The target was nucleoside 2-deoxyribosyltransferase from Variovorax guangxiensis. The site was a patch of short helical stretches and loops, where hydrophobic side chains lay among charged ones.

Target sequence: MPTRPRVYLAGPDVFRPDAEQHFAMLAAVCERHGLEALSPFDGEVDATSAQAIYDANMAKLRAADGVVANLAPFRGEEPDSGTVFEVGVAAARGVPVVGYGAQKLAPGLAGAVTLAESAEEAIRVMAGVLKQRP

The starting design, a 91-residue minibinder: GTVYLDIYIRDGLMIIEATLRTKTATKTITSDYDLFPYTLRSLIREAGITDKETRWKIVAQAMEAVLEVREYMKEHNIKTPDERFKITLNV

Folding the sequences together gives this model.
């Protein structure tokens, strides 16, 4: 039997001091819209290397039906490069991506992403997209 | 518990050595800034802390301190490991 659609929460939000609370809030928004959130902190990862973190995040991304991505500028004028990479993987797999935190994106990234005005709006839009899929 | 941070720049990387001391354990992990959000959570787990309120407090205080040091290093163009930032957090 199908379960709730799963949405990977991409972005540099792991660097927030309130990251745990932040992801809990996003997960609650996902729940209200009938979605299961997959966050970078889900599961036990022995995160002593970049490879282990990469592998864990790829597993979540491969399990996801959609991606909601924080594309706000990070370390300068551009979005987080790790997040952009994950958007690229989702796009190549035909998985829908809704981004937030940016008003304008470089052409290569813009082609892969629908933009929303906030994280909550991005989740609402994603829920609508995933309901339209058979 | 108590968190000790020893932070410095080496080879263009911000290195963070974090030690978490509890009543039952002392655990240390070294990572760079990019890995630290994850390695800090691993450190908390390895120290036996399962309470989410305690974990949230440790994460918030440690990340705030690391972000402050990062901004200081950028503003002052810190490039060498000769300048170390040692921080004690009581959590």
């Amino acid at each position: 039997m199908p379960t709730r659609p799963r949405v990977y929460l991409a972005g540099p939000d792991v660097f927030r001091p309130d990251a745990e609370q932040h992801f809990a809030m996003l997960a609650a928004v996902c729940e209200r819209h009938g979605l299961e959130a997959l966050s970078p902190f889900d599961g036990e990862v022995d995160a002593t290397s970049a490879q282990a973190i990469y592998d864990a995040n790829m597993a979540k991304l491969r399990a996801a039906d959609g991606v909601v991505a924080n594309l706000a500028p990070f370390r300068g004028e551009e979005p987080d490069s790790g997040t952009v990479f994950e958007v690229g993987v989702a796009a190549a797999r035909g998985v829908p991506v809704v981004g937030y935190g940016a008003q304008k994106l470089a052409p290569g990234l813009a082609g892969a992403v629908t933009l929303a005005e906030s994280a909550e709006e991005a989740i609402r839009v994603m829920a609508g997209v995933l309901k339209q899929r058979p | 518990g108590t968190v000790y941070l020893d932070i410095y720049i080496r080879d263009g990387l911000m290195i963070i050595e974090a030690t978490l001391r509890t009543k039952t354990a002392t655990k240390t992990i070294t990572s760079d800034y990019d890995l630290f959000p994850y390695t800090l959570r691993s450190l908390i787990r390895e120290a036996g802390i399962t309470d989410k309120e305690t974990r949230w407090k440790i994460v918030a205080q440690a990340m705030e301190a690391v972000l402050e040091v990062r901004e200081y290093m950028k503003e002052h163009n810190i490039k060498t490991p000769d300048e170390r930032f040692k921080i004690t957090l009581n959590v």

The binder met the site with two helices. The first lay against the target's Val14, Phe15, Phe41 and the stretch from Glu44 to Ile53, while the second reached Phe15, Pro17, Glu20 and Gln21. Each mutant was built on the running best and compared with it. Every structure, gain, loss and tie described here was a computational estimate, not a measurement.

Met63Phe changed a second-helix methionine that rested against the target's Phe15 and Pro17. With this replacement, predicted binding got far worse. The phenylalanine touched the same two residues, so the contacts alone did not explain the drop. A rigid ring may have fitted poorly where a flexible chain could settle.

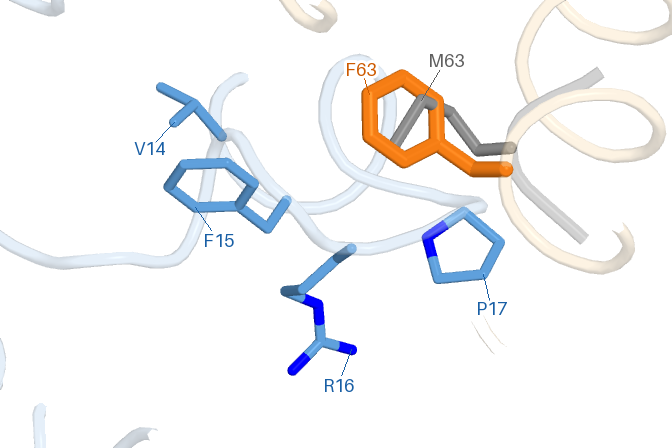
Met63Phe, with the old side chain in gray, the new one in orange, and the target's Val14, Phe15, Arg16 and Pro17 in blue. Throughout, dashed lines are the polar contacts of just the one model drawn; a bond that most other predictions lack is treated as absent in the text.

Leu35Asn/Glu46Tyr altered the first helix, where the leucine touched the target's Ser49 and Ala50 and the glutamate sat near the target's similarly charged Asp46. The computed verdict was neutral. The asparagine touched the target's Ile53 instead, and the tyrosine found no lasting partner. Either the charge repulsion mattered little, or other changes offset its removal.

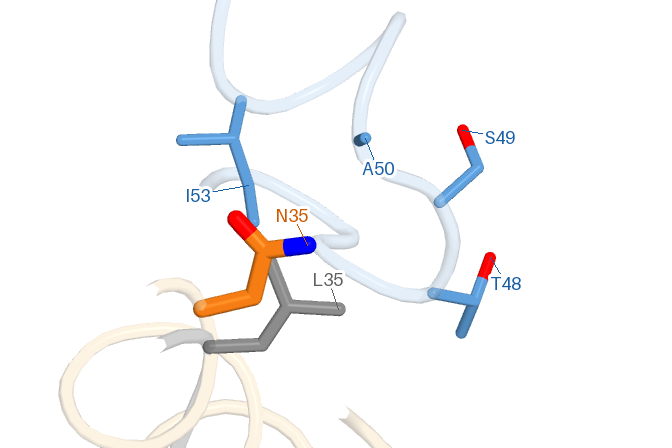
Leu35Asn beside the target's Thr48, Ser49, Ala50 and Ile53.

Arg55Gln replaced a second-helix arginine that formed a salt bridge with the target's Glu20. Modelled binding was flat against the running best. The glutamine made no stable contact, but the binder's Arg41 also paired with Glu20, which probably made the second bridge dispensable.

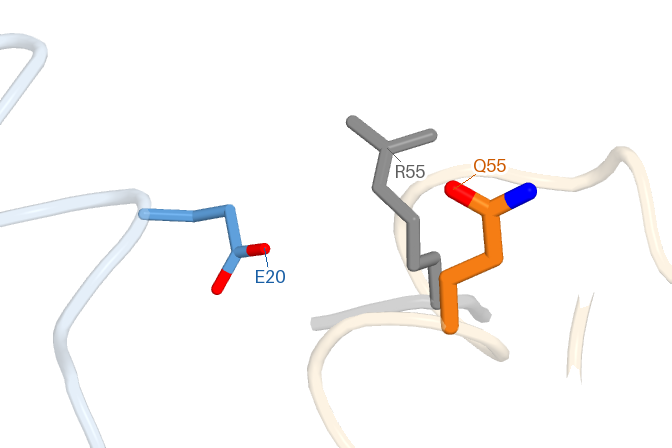
Arg55Gln and the target's Glu20.

Leu35Arg/Met63Ile exchanged the leucine beside the target's Ser49 and Ala50 and the methionine against its Phe15 and Pro17. The mutant was predicted to be a poorer binder than the running best. The arginine kept the leucine's partners, reached the target's Ile53 and hydrogen-bonded to its Ala47 backbone, while the isoleucine held Pro17 but lost Phe15. The shorter, branched side chain at binder position 63 was a plausible cause, though neither replacement was tested alone.

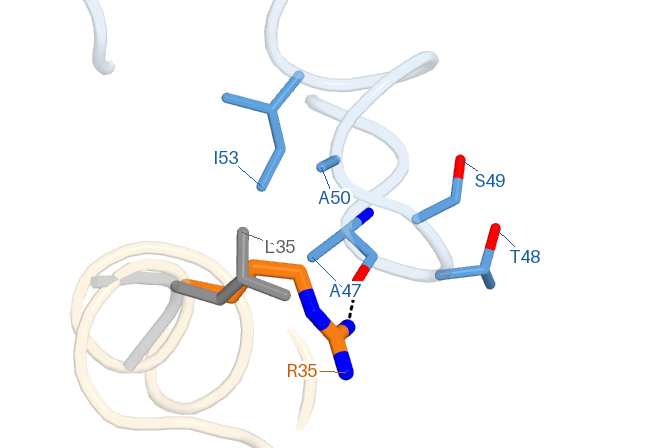
Leu35Arg with the target's Ala47, Thr48, Ser49, Ala50 and Ile53.

Leu67Asn put a small amide in place of a second-helix leucine that leaned on the target's Pro17. Here predicted binding got better, and the mutant became the running best. The asparagine formed a hydrogen bond to the backbone of the target's Phe15. Backbone groups are polar, so this spot probably suited an amide better than a hydrocarbon.

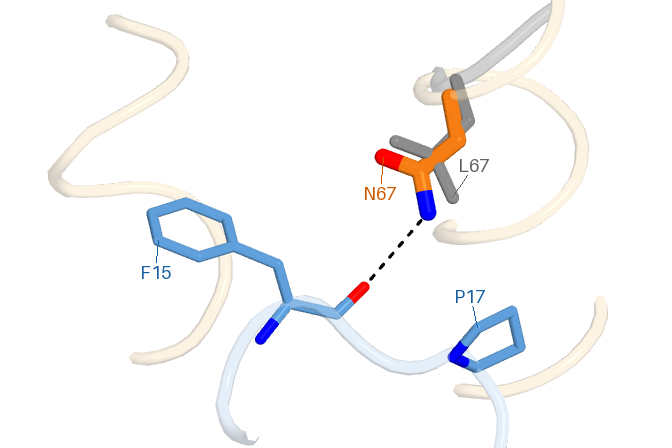
Leu67Asn next to the target's Phe15 and Pro17.

Glu64Lys reversed the charge of another second-helix residue touching the target's Pro17. The prediction came back neutral. Lysine kept that contact, suggesting that the proline needed only a stretch of side-chain carbon to lie against, whatever the charge at its tip.

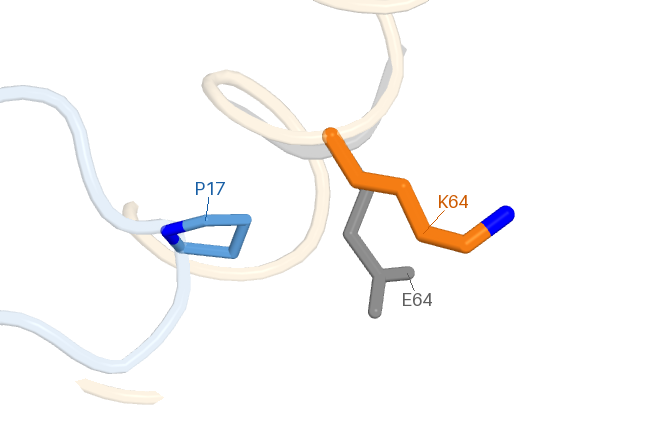
Glu64Lys and the target's Pro17.

Tyr38Phe/Asn67Gln removed the hydroxyl from a first-helix tyrosine nestled among the target's Val14, Pro40, Phe41, Ala47 and Ile53, and lengthened the amide bonded to its Phe15 backbone. Expected binding was level with the running best. The phenylalanine kept all those neighbors except Ala47, so the ring seemed to do most of the work. The glutamine only grazed Phe15, hinting that polarity at binder position 67 might matter more than that particular hydrogen bond.

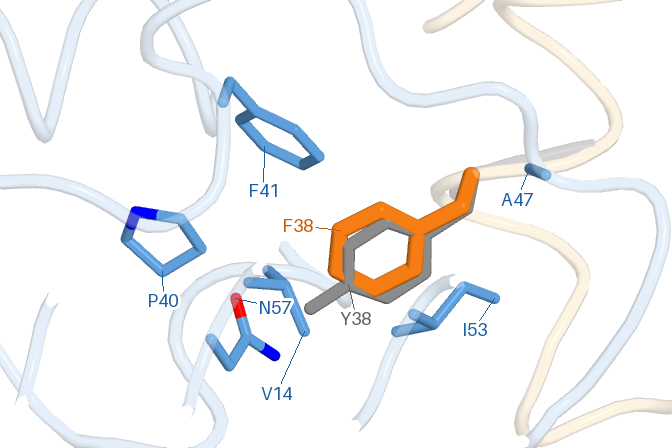
Tyr38Phe among the target's Val14, Pro40, Phe41, Ala47, Ile53 and Asn57.

Pro37Leu/Glu64Asp replaced a first-helix proline seated on the target's Val14 and Phe15, and shortened the glutamate beside its Pro17. This was predicted to be a far poorer binder than the running best. It could not be placed reliably on the target, leaving no contacts to read. Since binder position 64 had tolerated lysine, suspicion fell on the leucine, which may have been too bulky for the proline's seat.

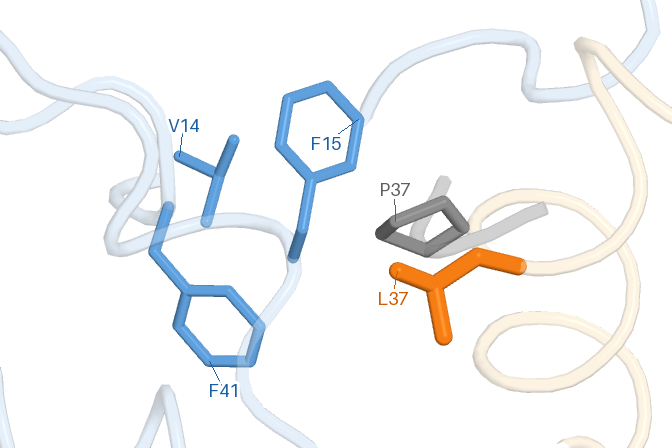
Pro37Leu with the target's Val14, Phe15 and Phe41.

Asp34Lys/Arg55Tyr changed two salt-bridging residues, the first-helix aspartate paired with the target's Arg75 and the arginine paired with its Glu20. Computed binding stayed where it was. The lysine bridged to the target's Asp80 instead, while the tyrosine lay against Glu20 and hydrogen-bonded to it. One set of polar contacts had apparently been traded for another of similar worth.

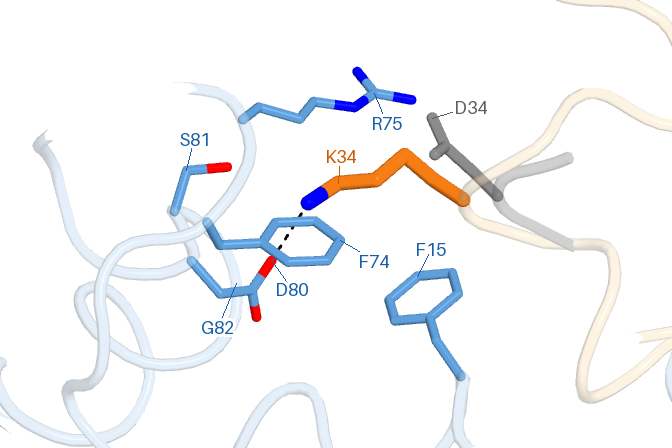
Asp34Lys amid the target's Phe15, Phe74, Arg75 and Asp80.

Met63Tyr returned to the methionine lying against the target's Phe15 and Pro17. The verdict was a large predicted loss. The tyrosine kept Pro17 and hydrogen-bonded to the target's Val14 backbone, but gave up Phe15. As with phenylalanine, the ring probably had an unsuitable shape for this space, and a new hydrogen bond did not compensate.

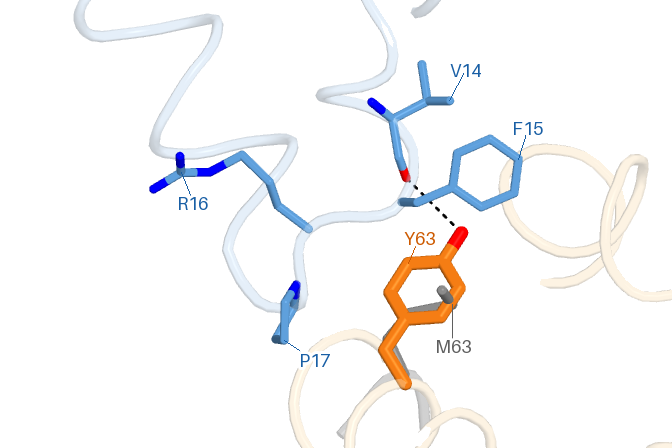
Met63Tyr beside the target's Val14, Phe15, Arg16 and Pro17.

Asp34His/Glu64Lys removed two acids from the binder, one bridged to the target's Arg75 and one touching its Pro17. Predicted binding held steady against the running best. The histidine hydrogen-bonded to Arg75 and the lysine stayed on Pro17, so neither position appeared to require a negative charge.

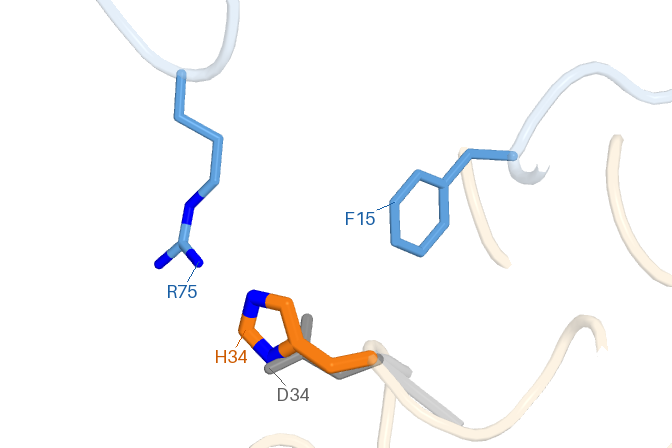
Asp34His with the target's Phe15 and Arg75.

Thr39Tyr/Trp56Glu replaced a first-helix threonine that just brushed the target's Ala47, along with a second-helix tryptophan that covered its Glu20 and Gln21 and hydrogen-bonded to Glu20. The mutant was expected to bind far more weakly than the running best. No trustworthy arrangement of the complex emerged. Trading a broad ring for a negative charge next to Glu20 could have cost packing and added repulsion, although this mutant alone could not separate the two replacements.

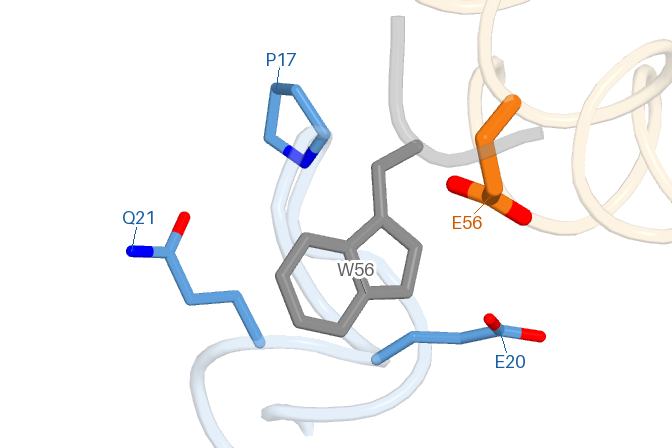
Trp56Glu near the target's Pro17, Glu20 and Gln21.

Asp34Glu/Pro37Leu lengthened the acid paired with the target's Arg75 and replaced the proline on its Val14 and Phe15. For this pair, predicted binding got much worse, and the binder's position was again uncertain. Binder position 34 had accepted more drastic changes, and both mutants containing Pro37Leu had fared badly, so losing the compact, rigid proline was the likelier cause.

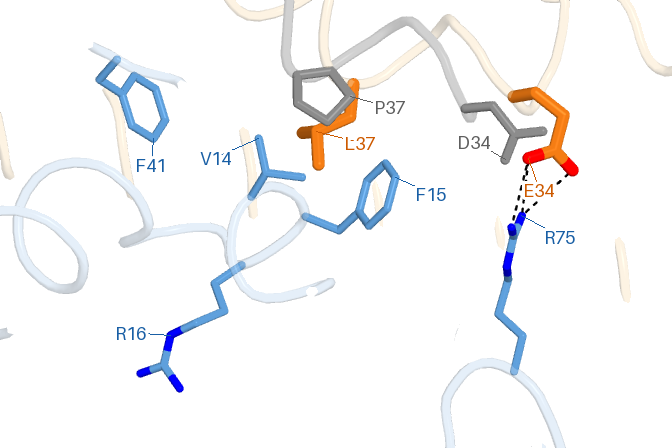
Pro37Leu and Asp34Glu with the target's Val14, Phe15, Phe41 and Arg75.

Pro37Asn/Tyr38Asn put amides in place of that same proline and the neighboring tyrosine, which together covered the target's Val14, Phe15, Pro40, Phe41, Ala47 and Ile53. The computed verdict was a heavy loss. The binder's Asn37 touched Phe41 and hydrogen-bonded to the Val14 backbone, while its Asn38 touched Ile53 and bonded to the Ala47 backbone. Much of the hydrophobic packing was gone, and small polar groups were probably a poor substitute on so oily a surface.

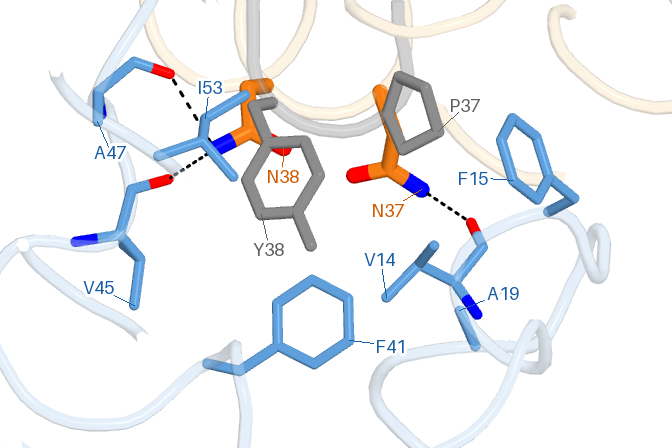
Pro37Asn and Tyr38Asn among the target's Val14, Phe15, Phe41, Ala47 and Ile53.

Thr39Tyr/Trp56Tyr changed the threonine that skimmed the target's Ala47 and the tryptophan over its Glu20 and Gln21. Modelled binding went up, and this mutant became the running best. The binder's Tyr39 lay along the target's Ala47, Thr48, Ser49 and Ile53, hydrogen-bonding to the backbones of Thr48 and Ser49. Its Tyr56 still covered Glu20 and Gln21, though without the tryptophan's hydrogen bond. Elsewhere, the binder's Tyr33 reached the target's Phe74, and the binder's Tyr38 bonded to the target's Asn57.

The wider reach of Tyr39 plausibly explained the gain, though neither replacement was isolated. The contrast with Thr39Tyr/Trp56Glu was cleaner: those mutants differed only at binder position 56, where the predictions strongly preferred the ring to the acid.

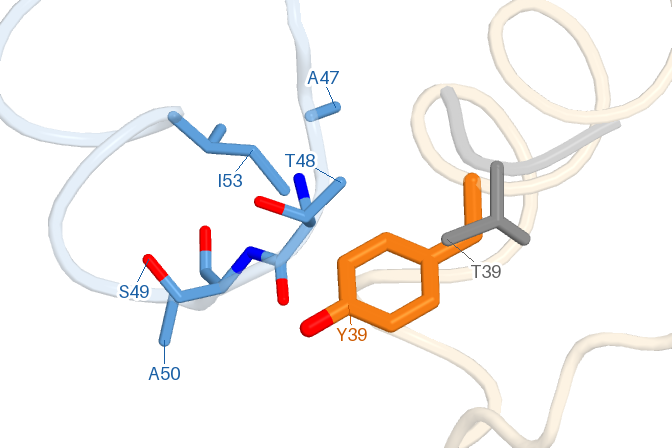
Thr39Tyr alongside the target's Ala47, Thr48, Ser49, Ala50 and Ile53.

Ala60Arg enlarged a second-helix alanine touching the target's Pro17. The mutant was predicted to be on par with the running best. The arginine kept Pro17 and found no additional partner, so its extra length and charge seemingly went unused.

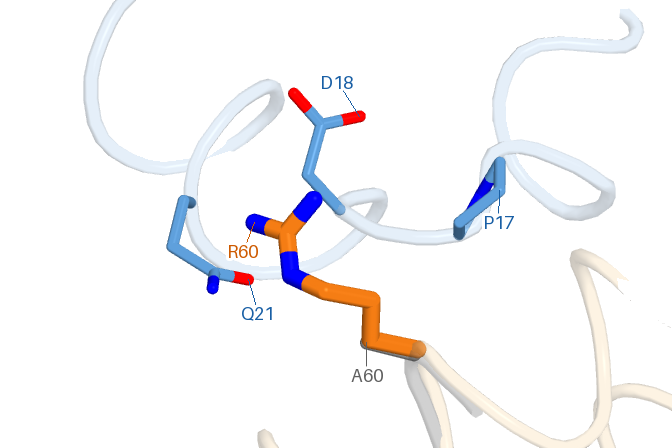
Ala60Arg near the target's Pro17, Asp18 and Gln21.

Leu35Pro replaced the first-helix leucine, which by then rested on the target's Ala50 and Ile53. With proline there, predicted binding got far worse. The new residue lost both partners and touched the target's Phe15 instead, suggesting that the binder had shifted. Proline restricts the backbone and lacks the amide hydrogen used in helical bonding, so it may have distorted the helix in a way that asparagine and arginine had not.

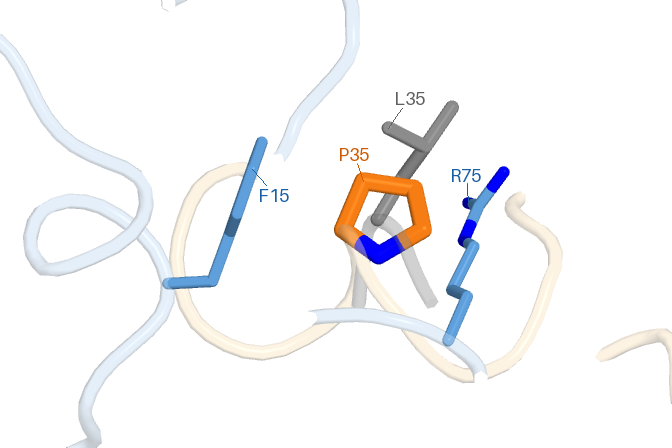
Leu35Pro with the target's Phe15 and Arg75, the old binder laid onto the new pose.

The best design overall was Thr39Tyr/Trp56Tyr/Leu67Asn, which was predicted to bind far better than the starting design and had a confidently modelled interface.

Its sequence: GTVYLDIYIRDGLMIIEATLRTKTATKTITSDYDLFPYYLRSLIREAGITDKETRYKIVAQAMEAVNEVREYMKEHNIKTPDERFKITLNV

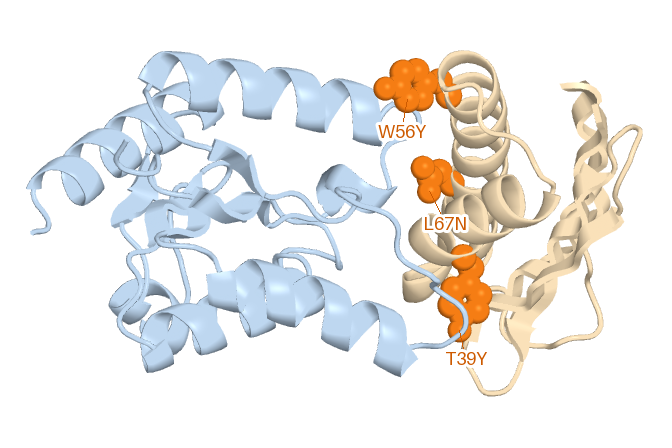
The whole final complex, with the target in pale blue, the binder in pale orange and the side chains that differ from the start as orange spheres.

For this target, the predictions favored a closely fitted hydrophobic center: the binder's Pro37 on the target's Val14, Phe15 and Phe41, an aromatic ring at binder position 38 against the target's Pro40, Phe41 and Ile53, and the binder's flexible Met63 across the target's Phe15 and Pro17. Around that center, they favored a binder with tyrosine at 39 along the target's Ala47 to Ser49 loop, an aromatic ring at 56 over the target's Glu20 and Gln21, and an amide at 67 near the target's Phe15 backbone.

Binder positions 34, 46, 55, 60 and 64 accepted changes of charge with little predicted effect. The things to avoid, judging partly from paired replacements, were rings or isoleucine at 63, leucine at 37, small polar residues at 37 and 38 together, an acid at 56 and proline at 35. The predictions favored new hydrogen bonds to the target's backbone only when the central packing stayed intact.